Mutational analysis of a minibinder against a Corallincola STAS/SEC14 domain-containing protein

The target was a STAS/SEC14 domain-containing protein from Corallincola, or possibly one domain of it, with the sequence: MFASHGSYEISLLQNNSIVKVKFIGAWNKEAVFDFFDDLKKCPLAERWVAIADLTEWEGATPELTEAYLPVVDWCLAHGECATGHIYAKNWQYLFVEKLRLYRSQSIPQMSFTDESSAIAWANSQLHAVAV

The starting design was a 66-residue minibinder with the sequence: MLENLSPQEIVFRFFDAYIEKAAKKGFSEEEQLKLAKKVAKQADEIWDEAEKDPKKAIKKWEKALK

This is the structural model for those sequences.
């Protein structure tokens, strides 16, 4: 078993209804396990929007996609109602698109190149339902 | 056959080839992380080539993983 590689920053915004996660560095499956444990401890709202900030994400080991699928399933089962991704490089966007082939999701998904647009979109997803 | 694939589909096959090759090799932790970063950079290059010439892009990712 390898040490965890890669790091993350979890930010809870809008009364814990926007969960922004910044992924940093090259990731292995052990980092996914650490992240998942921390995510499950967050005081998430009943309905929430995920924002994945991939702008400092540098790569993924081969096992990462398989290890991440339980995270996707858990989020959907625990109130995730929309998912946004912020990317800086095409491979980051393409990796997310490939993940969608493994787990088709019925919730809205959108990709962005800047945080302001992603947060505005997340608020619109929450507002449309809350109203 | 491959000439009918979109650039996105070509890069997806590159990711699949990466996963398959790494599963057959006993890479150390350091080697896996180094390769992960290399594959990320090469995926962008393969995408750019695939917009021009899908057959050359396929040959490029096959070469990059050898």
């Amino acid at each position: 078993m390898f040490a965890s590689h890669g790091s993350y920053e979890i930010s809870l915004l809008q009364n814990n209804s926007i969960v922004k996660v910044k992924f940093i560095g090259a990731w292995n499956k052990e980092a996914v396990f650490d992240f998942f444990d921390d995510l499950k401890k967050c005081p998430l709202a009943e309905r929430w929007v995920a924002i994945a900030d991939l702008t400092e994400w540098e790569g993924a080991t081969p096992e990462l996609t398989e290890a991440y699928l339980p995270v996707v399933d858990w989020c959907l089962a625990h109130g995730e109602c929309a998912t946004g991704h912020i990317y800086a490089k095409n491979w980051q966007y393409l990796f997310v698109e490939k993940l969608r082939l493994y787990r088709s999701q019925s919730i809205p998904q959108m990709s962005f190149t800047d945080e302001s647009s992603a947060i505005a979109w997340a608020n619109s997803q929450l507002h449309a339902v809350a109203v | 056959m491959l000439e009918n694939l979109s650039p996105q589909e070509i890069v997806f096959r590159f990711f699949d080839a990466y996963i398959e090759k790494a599963a057959k090799k006993g890479f150390s932790e350091e080697e896996q992380l180094k390769l992960a970063k290399k594959v990320a950079k090469q995926a962008d290059e393969i995408w750019d080539e695939a917009e021009k010439d899908p057959k050359k892009a396929i040959k490029k990712w096959e070469k990059a993983l050898k």

The site combined a helical face of the target, presenting W91, L94, F95 and K98, with loop regions around F2 to H5, A26, and E58 to P62. Helix 1 of the binder lay against the helical face and reached target P62, while helix 2 ran from the target's N-terminal loop past E58 to W91. All structures were computational models, and every outcome was predicted from them rather than measured. Each mutant was made from, and compared with, the best design up to that point, here called the working design.

(1) K37L replaced a lysine in binder helix 2 that lay against target A26 and formed a salt bridge with target E58. The mutant underperformed the starting design by a wide margin in silico and was discarded. It could not be placed reliably on the target, so the leucine's contacts were unknown. Leucine offered hydrocarbon bulk without a positive charge, which suggested that the pairing with E58 was an important part of the lysine's contribution.

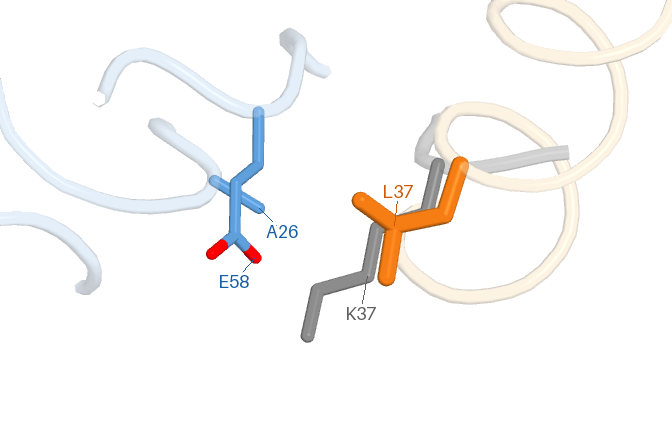
Binder mutation K37L beside target A26 and E58, with the old side chain in gray, the new one in orange and target residues in blue. Here and below, any dashes link polar atoms that lie close in one sampled model; the text counts only contacts that most of the models share.

(2) The binder mutations Y18L, Q32L and A36Y were made together. Y18 had rested on target P62 and hydrogen-bonded to the backbone of target A60, Q32 had grazed target T61, P62 and E63, and A36 had sat against target A60 and T61. In silico, the combination underperformed severely and was dropped. No dependable binding arrangement emerged. A tyrosine may have been too large for the alanine's place against the loop, although the removal of the Y18 hydroxyl could also have contributed.

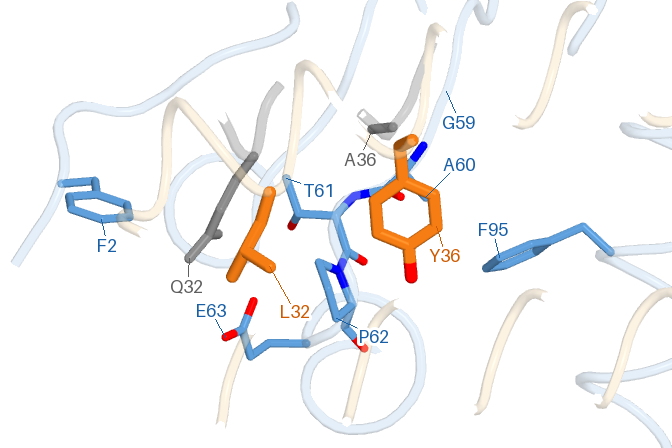
Binder mutations A36Y and Q32L, with target residues including G59, A60, T61, P62 and E63.

(3) K37L was next paired with A43I, altering both the binder's partner for target E58 and an alanine at the fringe of target W91. This mutant greatly underperformed in silico, leaving the starting design in place. Its position on the target was uncertain. Since K37L alone had produced a similar result, the missing charge was a plausible explanation, and little could be learned about A43I.

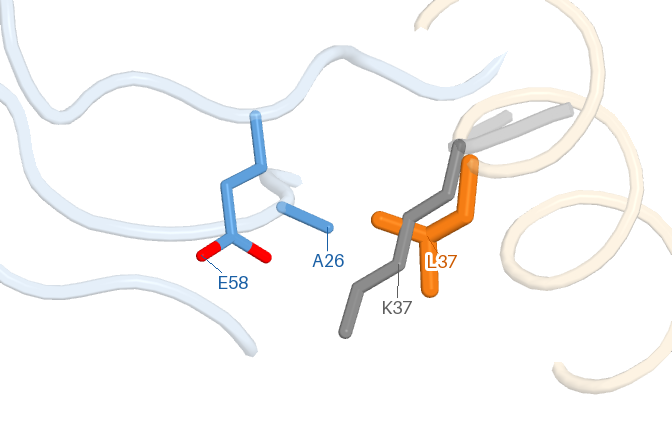
Binder mutation K37L, shown with target A26 and E58.

(4) F15W enlarged an aromatic residue of binder helix 1 that contacted target L94, F95 and K98. The mutant outperformed the starting design in silico and became the working design. Tryptophan kept those neighbours and also reached target W91, while the hydrogen bond from binder Y18 to the target A60 backbone was lost. The gain could be assigned to this mutation alone, probably because the larger indole ring covered more of the target's hydrophobic helical face.

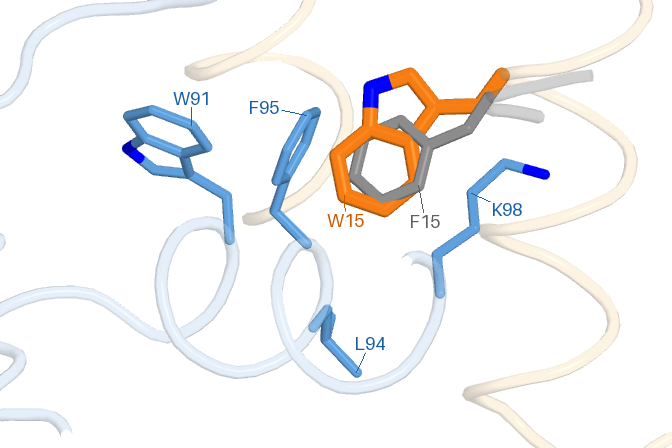
Binder mutation F15W among target W91, L94, F95 and K98.

(5) F12M and A22P both fell in binder helix 1, where F12 had spanned target L94, E97, K98 and L101 and A22 had met target P62. The pair underperformed the working design in silico and was not kept. Methionine reached only target L94 and K98, the proline made no lasting contact, and binder Q8 parted from target L94. The flexible methionine may have covered the surface less well than a ring, and proline, lacking a backbone amide hydrogen, may have disturbed the helix.

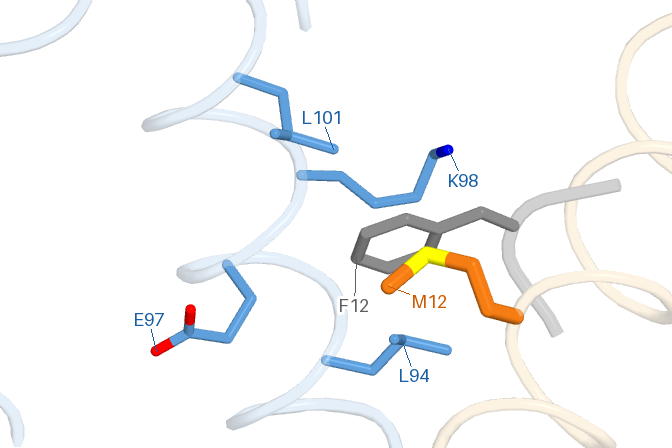
Binder mutation F12M beside target L94, E97, K98 and L101.

(6) E29S and L33N changed two side chains early in binder helix 2. E29 had lain against target F2 and H5, with hydrogen bonds to H5 and the A3 backbone, and L33 had contacted target H5 and A26. The mutant underperformed heavily in silico and was set aside. Both new residues only skimmed the target, although binder Q32 gained contact with target T61 and a hydrogen bond to target E63. Small polar residues probably lacked the reach and nonpolar surface needed to engage these loops.

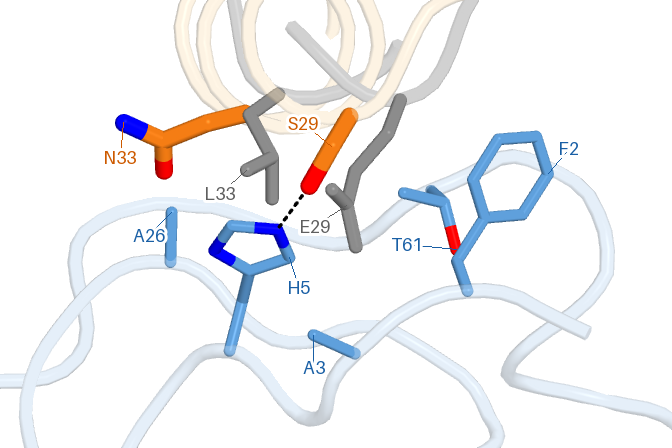
Binder mutations E29S and L33N, with target F2, A3, H5, A26 and T61.

(7) A40K put a long, charged side chain in place of a binder alanine that sat against target W91. In silico it underperformed the working design by a large margin, and the alanine was retained. The modelling gave no trustworthy complex. The likeliest inference was that the space beside W91 was too tight for a residue much larger than alanine.

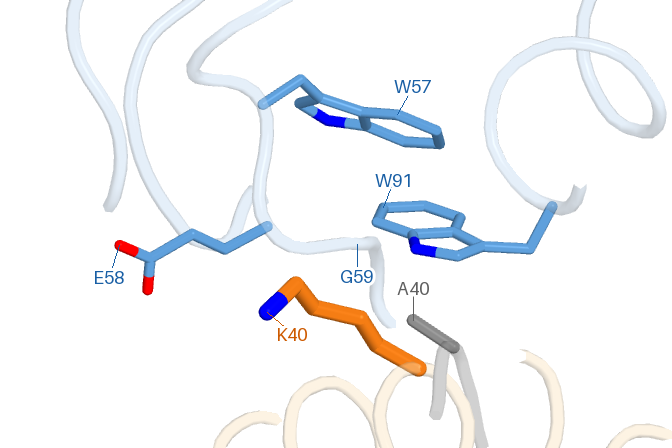
Binder mutation A40K, with target W57, E58, G59 and W91.

(8) V11Q, F12I and E29Q were combined in one mutant. Binder V11 had touched target L94, binder F12 had covered target L94, E97, K98 and L101, and binder E29 had hydrogen-bonded to the target's N-terminal loop. The mutant was rejected after strongly underperforming in silico. With no reliable placement, there were no new contacts to explain the result. Poorer hydrophobic coverage of target L94 was one possibility, but the three effects could not be separated.

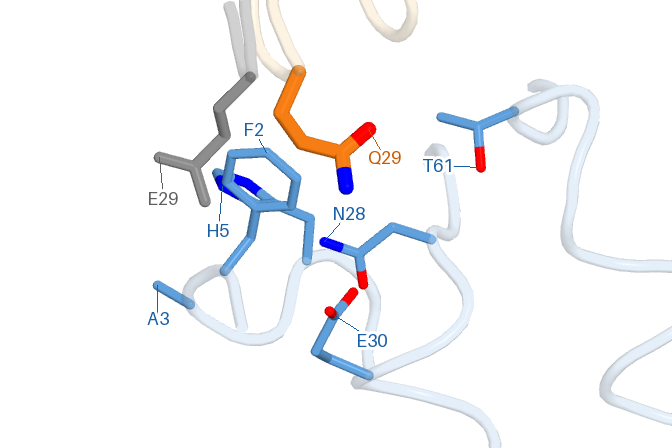
Binder mutation E29Q, with target residues including F2, A3, H5 and N28.

(9) Q8V and D44N affected one binder helix each. Q8 had leaned on target L94, while D44 had contacted target W91 and hydrogen-bonded to the backbone of target N90 and W91. Together the mutations underperformed markedly in silico, and neither was adopted. The bound arrangement was left unresolved. A carboxylate often pairs well with exposed backbone amides at the start of a helix, so neutral asparagine may have been a poorer partner here, though Q8V could have shared the responsibility.

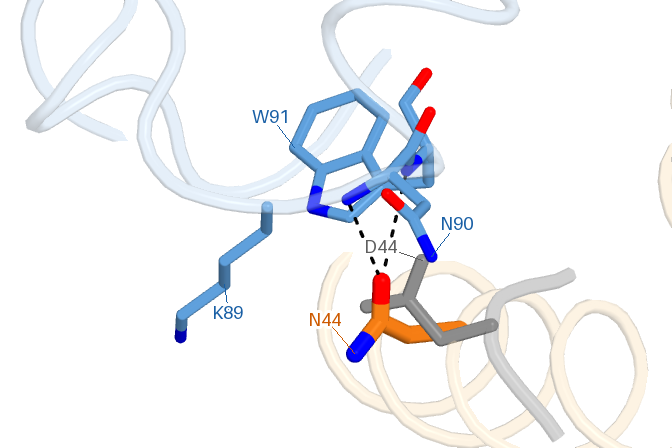
Binder mutation D44N beside target K89, N90 and W91.

(10) F27L changed a binder loop residue in marginal contact with target F2, and W47F changed a helix 2 residue lying against target N90 and L94. This double mutant outperformed the working design in silico and replaced it. Each new residue kept its predecessor's contacts, and binder Y18 regained its hydrogen bond to the target A60 backbone. The smaller side chains may have let the binder settle differently, but their own contacts did not explain the gain.

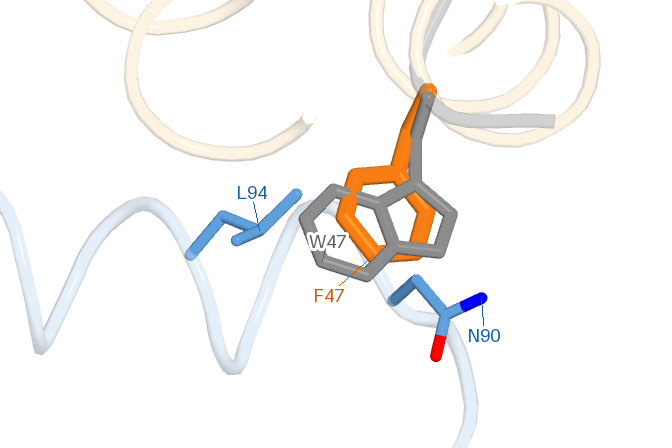
Binder mutation W47F beside target N90 and L94.

(11) The next mutant carried I19A, E29Y and F47Y. Binder I19 had contacted target P62, binder E29 had engaged target F2, H5 and the A3 backbone, and binder F47 had rested on target N90 and L94. It outperformed the working design in silico, and all three mutations were carried forward. A19 and Y47 kept the same partners, while binder A22 drew away from target P62. Y29 lay across target F2, A3 and H5, exchanging the glutamate's hydrogen bonds for one to the target S4 backbone. An aromatic ring with a polar tip plausibly suited this loop, although its contribution was not isolated.

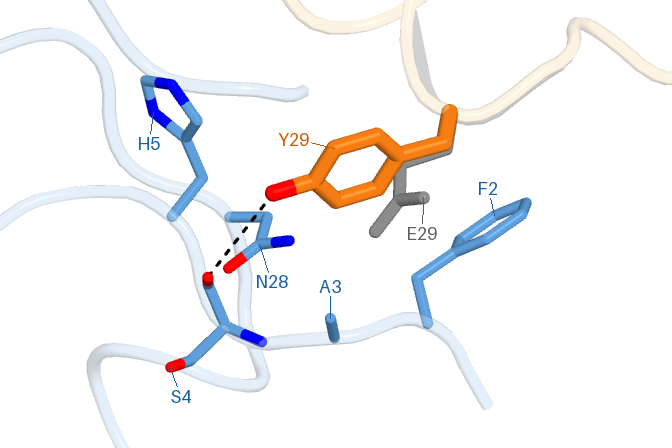
Binder mutation E29Y, with target F2, A3, S4, H5 and N28.

(12) F12M and A22V were joined by the reversion Y29E. In the working design, F12 covered target L94, E97, K98 and L101, A22 only brushed target P62, and Y29 lay along the target's N-terminal loop. The mutant underperformed in silico and was not retained. V22 made fuller contact with target P62, E29 recovered its earlier hydrogen bonds, and binder L33 reached target T61. However, M12 touched only target E97 and K98, and the salt bridge between binder D16 and target K98 disappeared. Both mutants containing F12M had thus lost coverage of the target helix, which suggested a preference for phenylalanine without proving it.

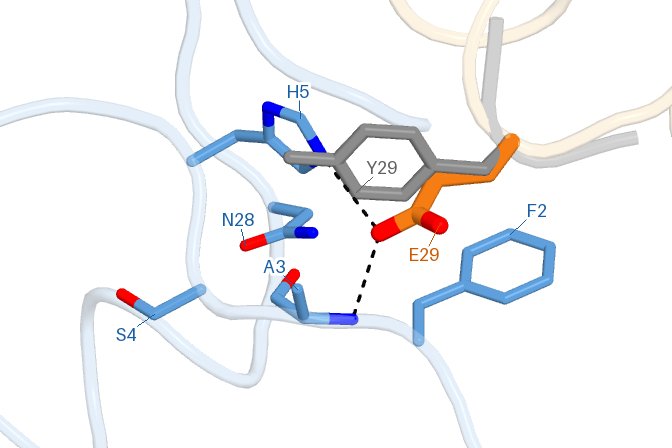
Binder mutation Y29E, with target F2, A3, S4, H5 and N28.

(13) A40H introduced an imidazole ring in place of the binder methyl group facing target W91. On its own, this mutation made the design underperform drastically in silico, and it was discarded. Histidine touched target G59 and A60 as well as W91, while target T61 lost contact with binder A36 and gained it with binder L33. The added contacts may therefore have reflected crowding that shifted helix 2, consistent with the result for lysine at this position.

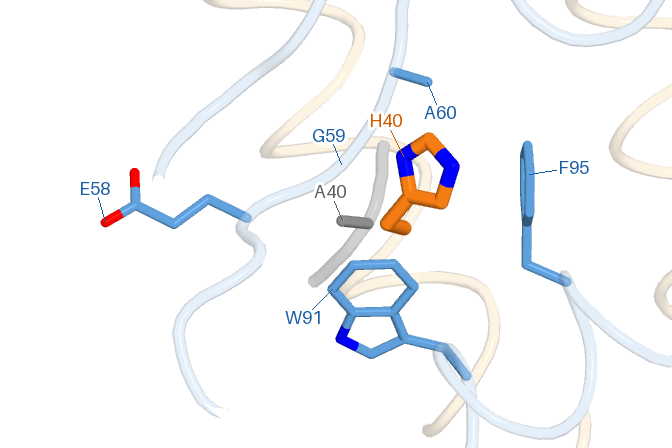
Binder mutation A40H among target E58, G59, A60, W91 and F95.

(14) S28T, Y29W and A40T were introduced together. Binder S28 had lightly touched target F2, binder Y29 had covered target F2, A3 and H5 while bonding to the S4 backbone, and binder A40 had faced target W91. In silico the mutant underperformed by a wide margin, so the working design stood. T28 had no persistent contact, and W29 retained only target F2 and H5. T40 still met target W91, but binder W15 lost that residue and binder A36 lost target T61. Even threonine may have been too bulky at position 40, though the missing tyrosine hydrogen bond offered another explanation.

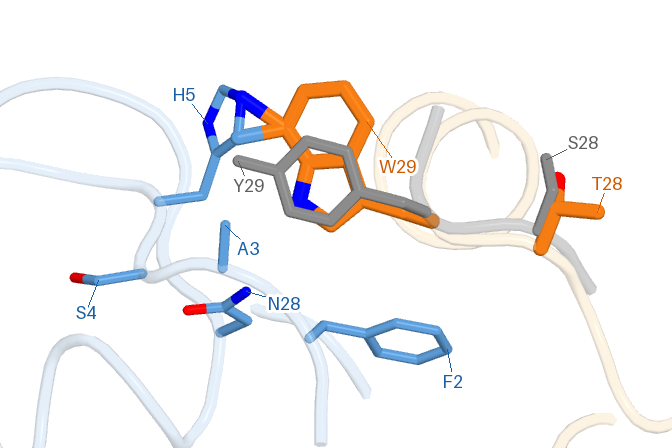
Binder mutations Y29W and S28T, with target F2, A3, S4, H5 and N28.

(15) Y29E and Y47W restored two starting residues, and Q32E accompanied them. The binder tyrosines had contacted, respectively, the target's N-terminal loop and target N90 and L94, while binder Q32 had rested on target F2. This combination underperformed in silico and was dropped. E29 again hydrogen-bonded to target H5 and the A3 backbone, and W47 kept the tyrosine's partners. E32 contacted target F2 and T61 but brought a negative charge close to target E63. Charge repulsion, the loss of either tyrosine, or a mixture of these could have accounted for the decline.

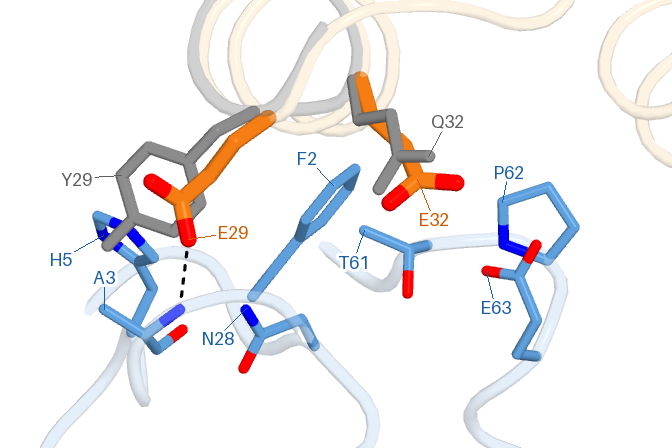
Binder mutations Y29E and Q32E, with target residues including F2, A3, H5, T61 and E63.

(16) Y18S shortened a binder residue that at this stage contacted only target P62, and A36T enlarged one seated against target A60 and T61. The mutant underperformed severely in silico and was not adopted. S18 made no sustained contact, whereas T36 met target G59 and A60 and hydrogen-bonded to the A60 backbone. That bond apparently did not compensate for uncovering target P62, for adding bulk at position 36, or for both. Mutant 2 had likewise fared poorly when these positions were changed together.

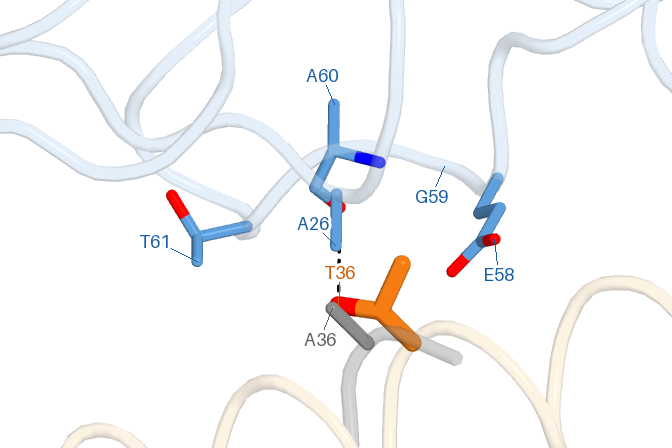
Binder mutation A36T, with target A26, E58, G59, A60 and T61.

The best design overall was mutant 11, which far outperformed the starting design in silico and had a confidently predicted interface. It differed from the start by F15W, I19A, F27L, E29Y and W47Y, giving the sequence: MLENLSPQEIVFRFWDAYAEKAAKKGLSYEEQLKLAKKVAKQADEIYDEAEKDPKKAIKKWEKALK

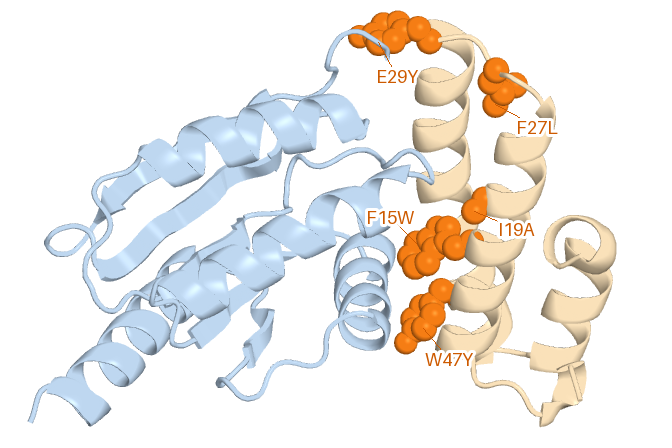
The whole final complex, with the target in pale blue, the binder in pale orange and the side chains that differ from the start as orange spheres.

Taken together, the predictions favored broad aromatic coverage of the target's helical face. Tryptophan at binder position 15, reaching target W91, L94, F95 and K98, was the only improvement isolated by a single mutation. Binder Q8, V11, F12 and Y47 completed the surface around target L94. On the loop side, the favored design placed Y18 and A19 against target P62, Y29 along the target's N-terminal loop, and L33 against target H5 and A26, although support for these choices came from combined mutations. Its charged contacts were binder K37 with target E58, binder D44 with the target W91 backbone, and binder D16 with target K98, of which only K37 was tested alone.

The predictions also favored alanine at binder position 40, where every larger residue tried was associated with a large loss, and less conclusively at position 36. The clearest changes to avoid were added bulk at position 40 and removal of the positive charge at position 37. More tentatively, the models disfavored losing the rings at binder positions 12 and 18, small polar residues at 29 and 33, a neutral residue at 44, proline within helix 1, and an acidic side chain near target E63.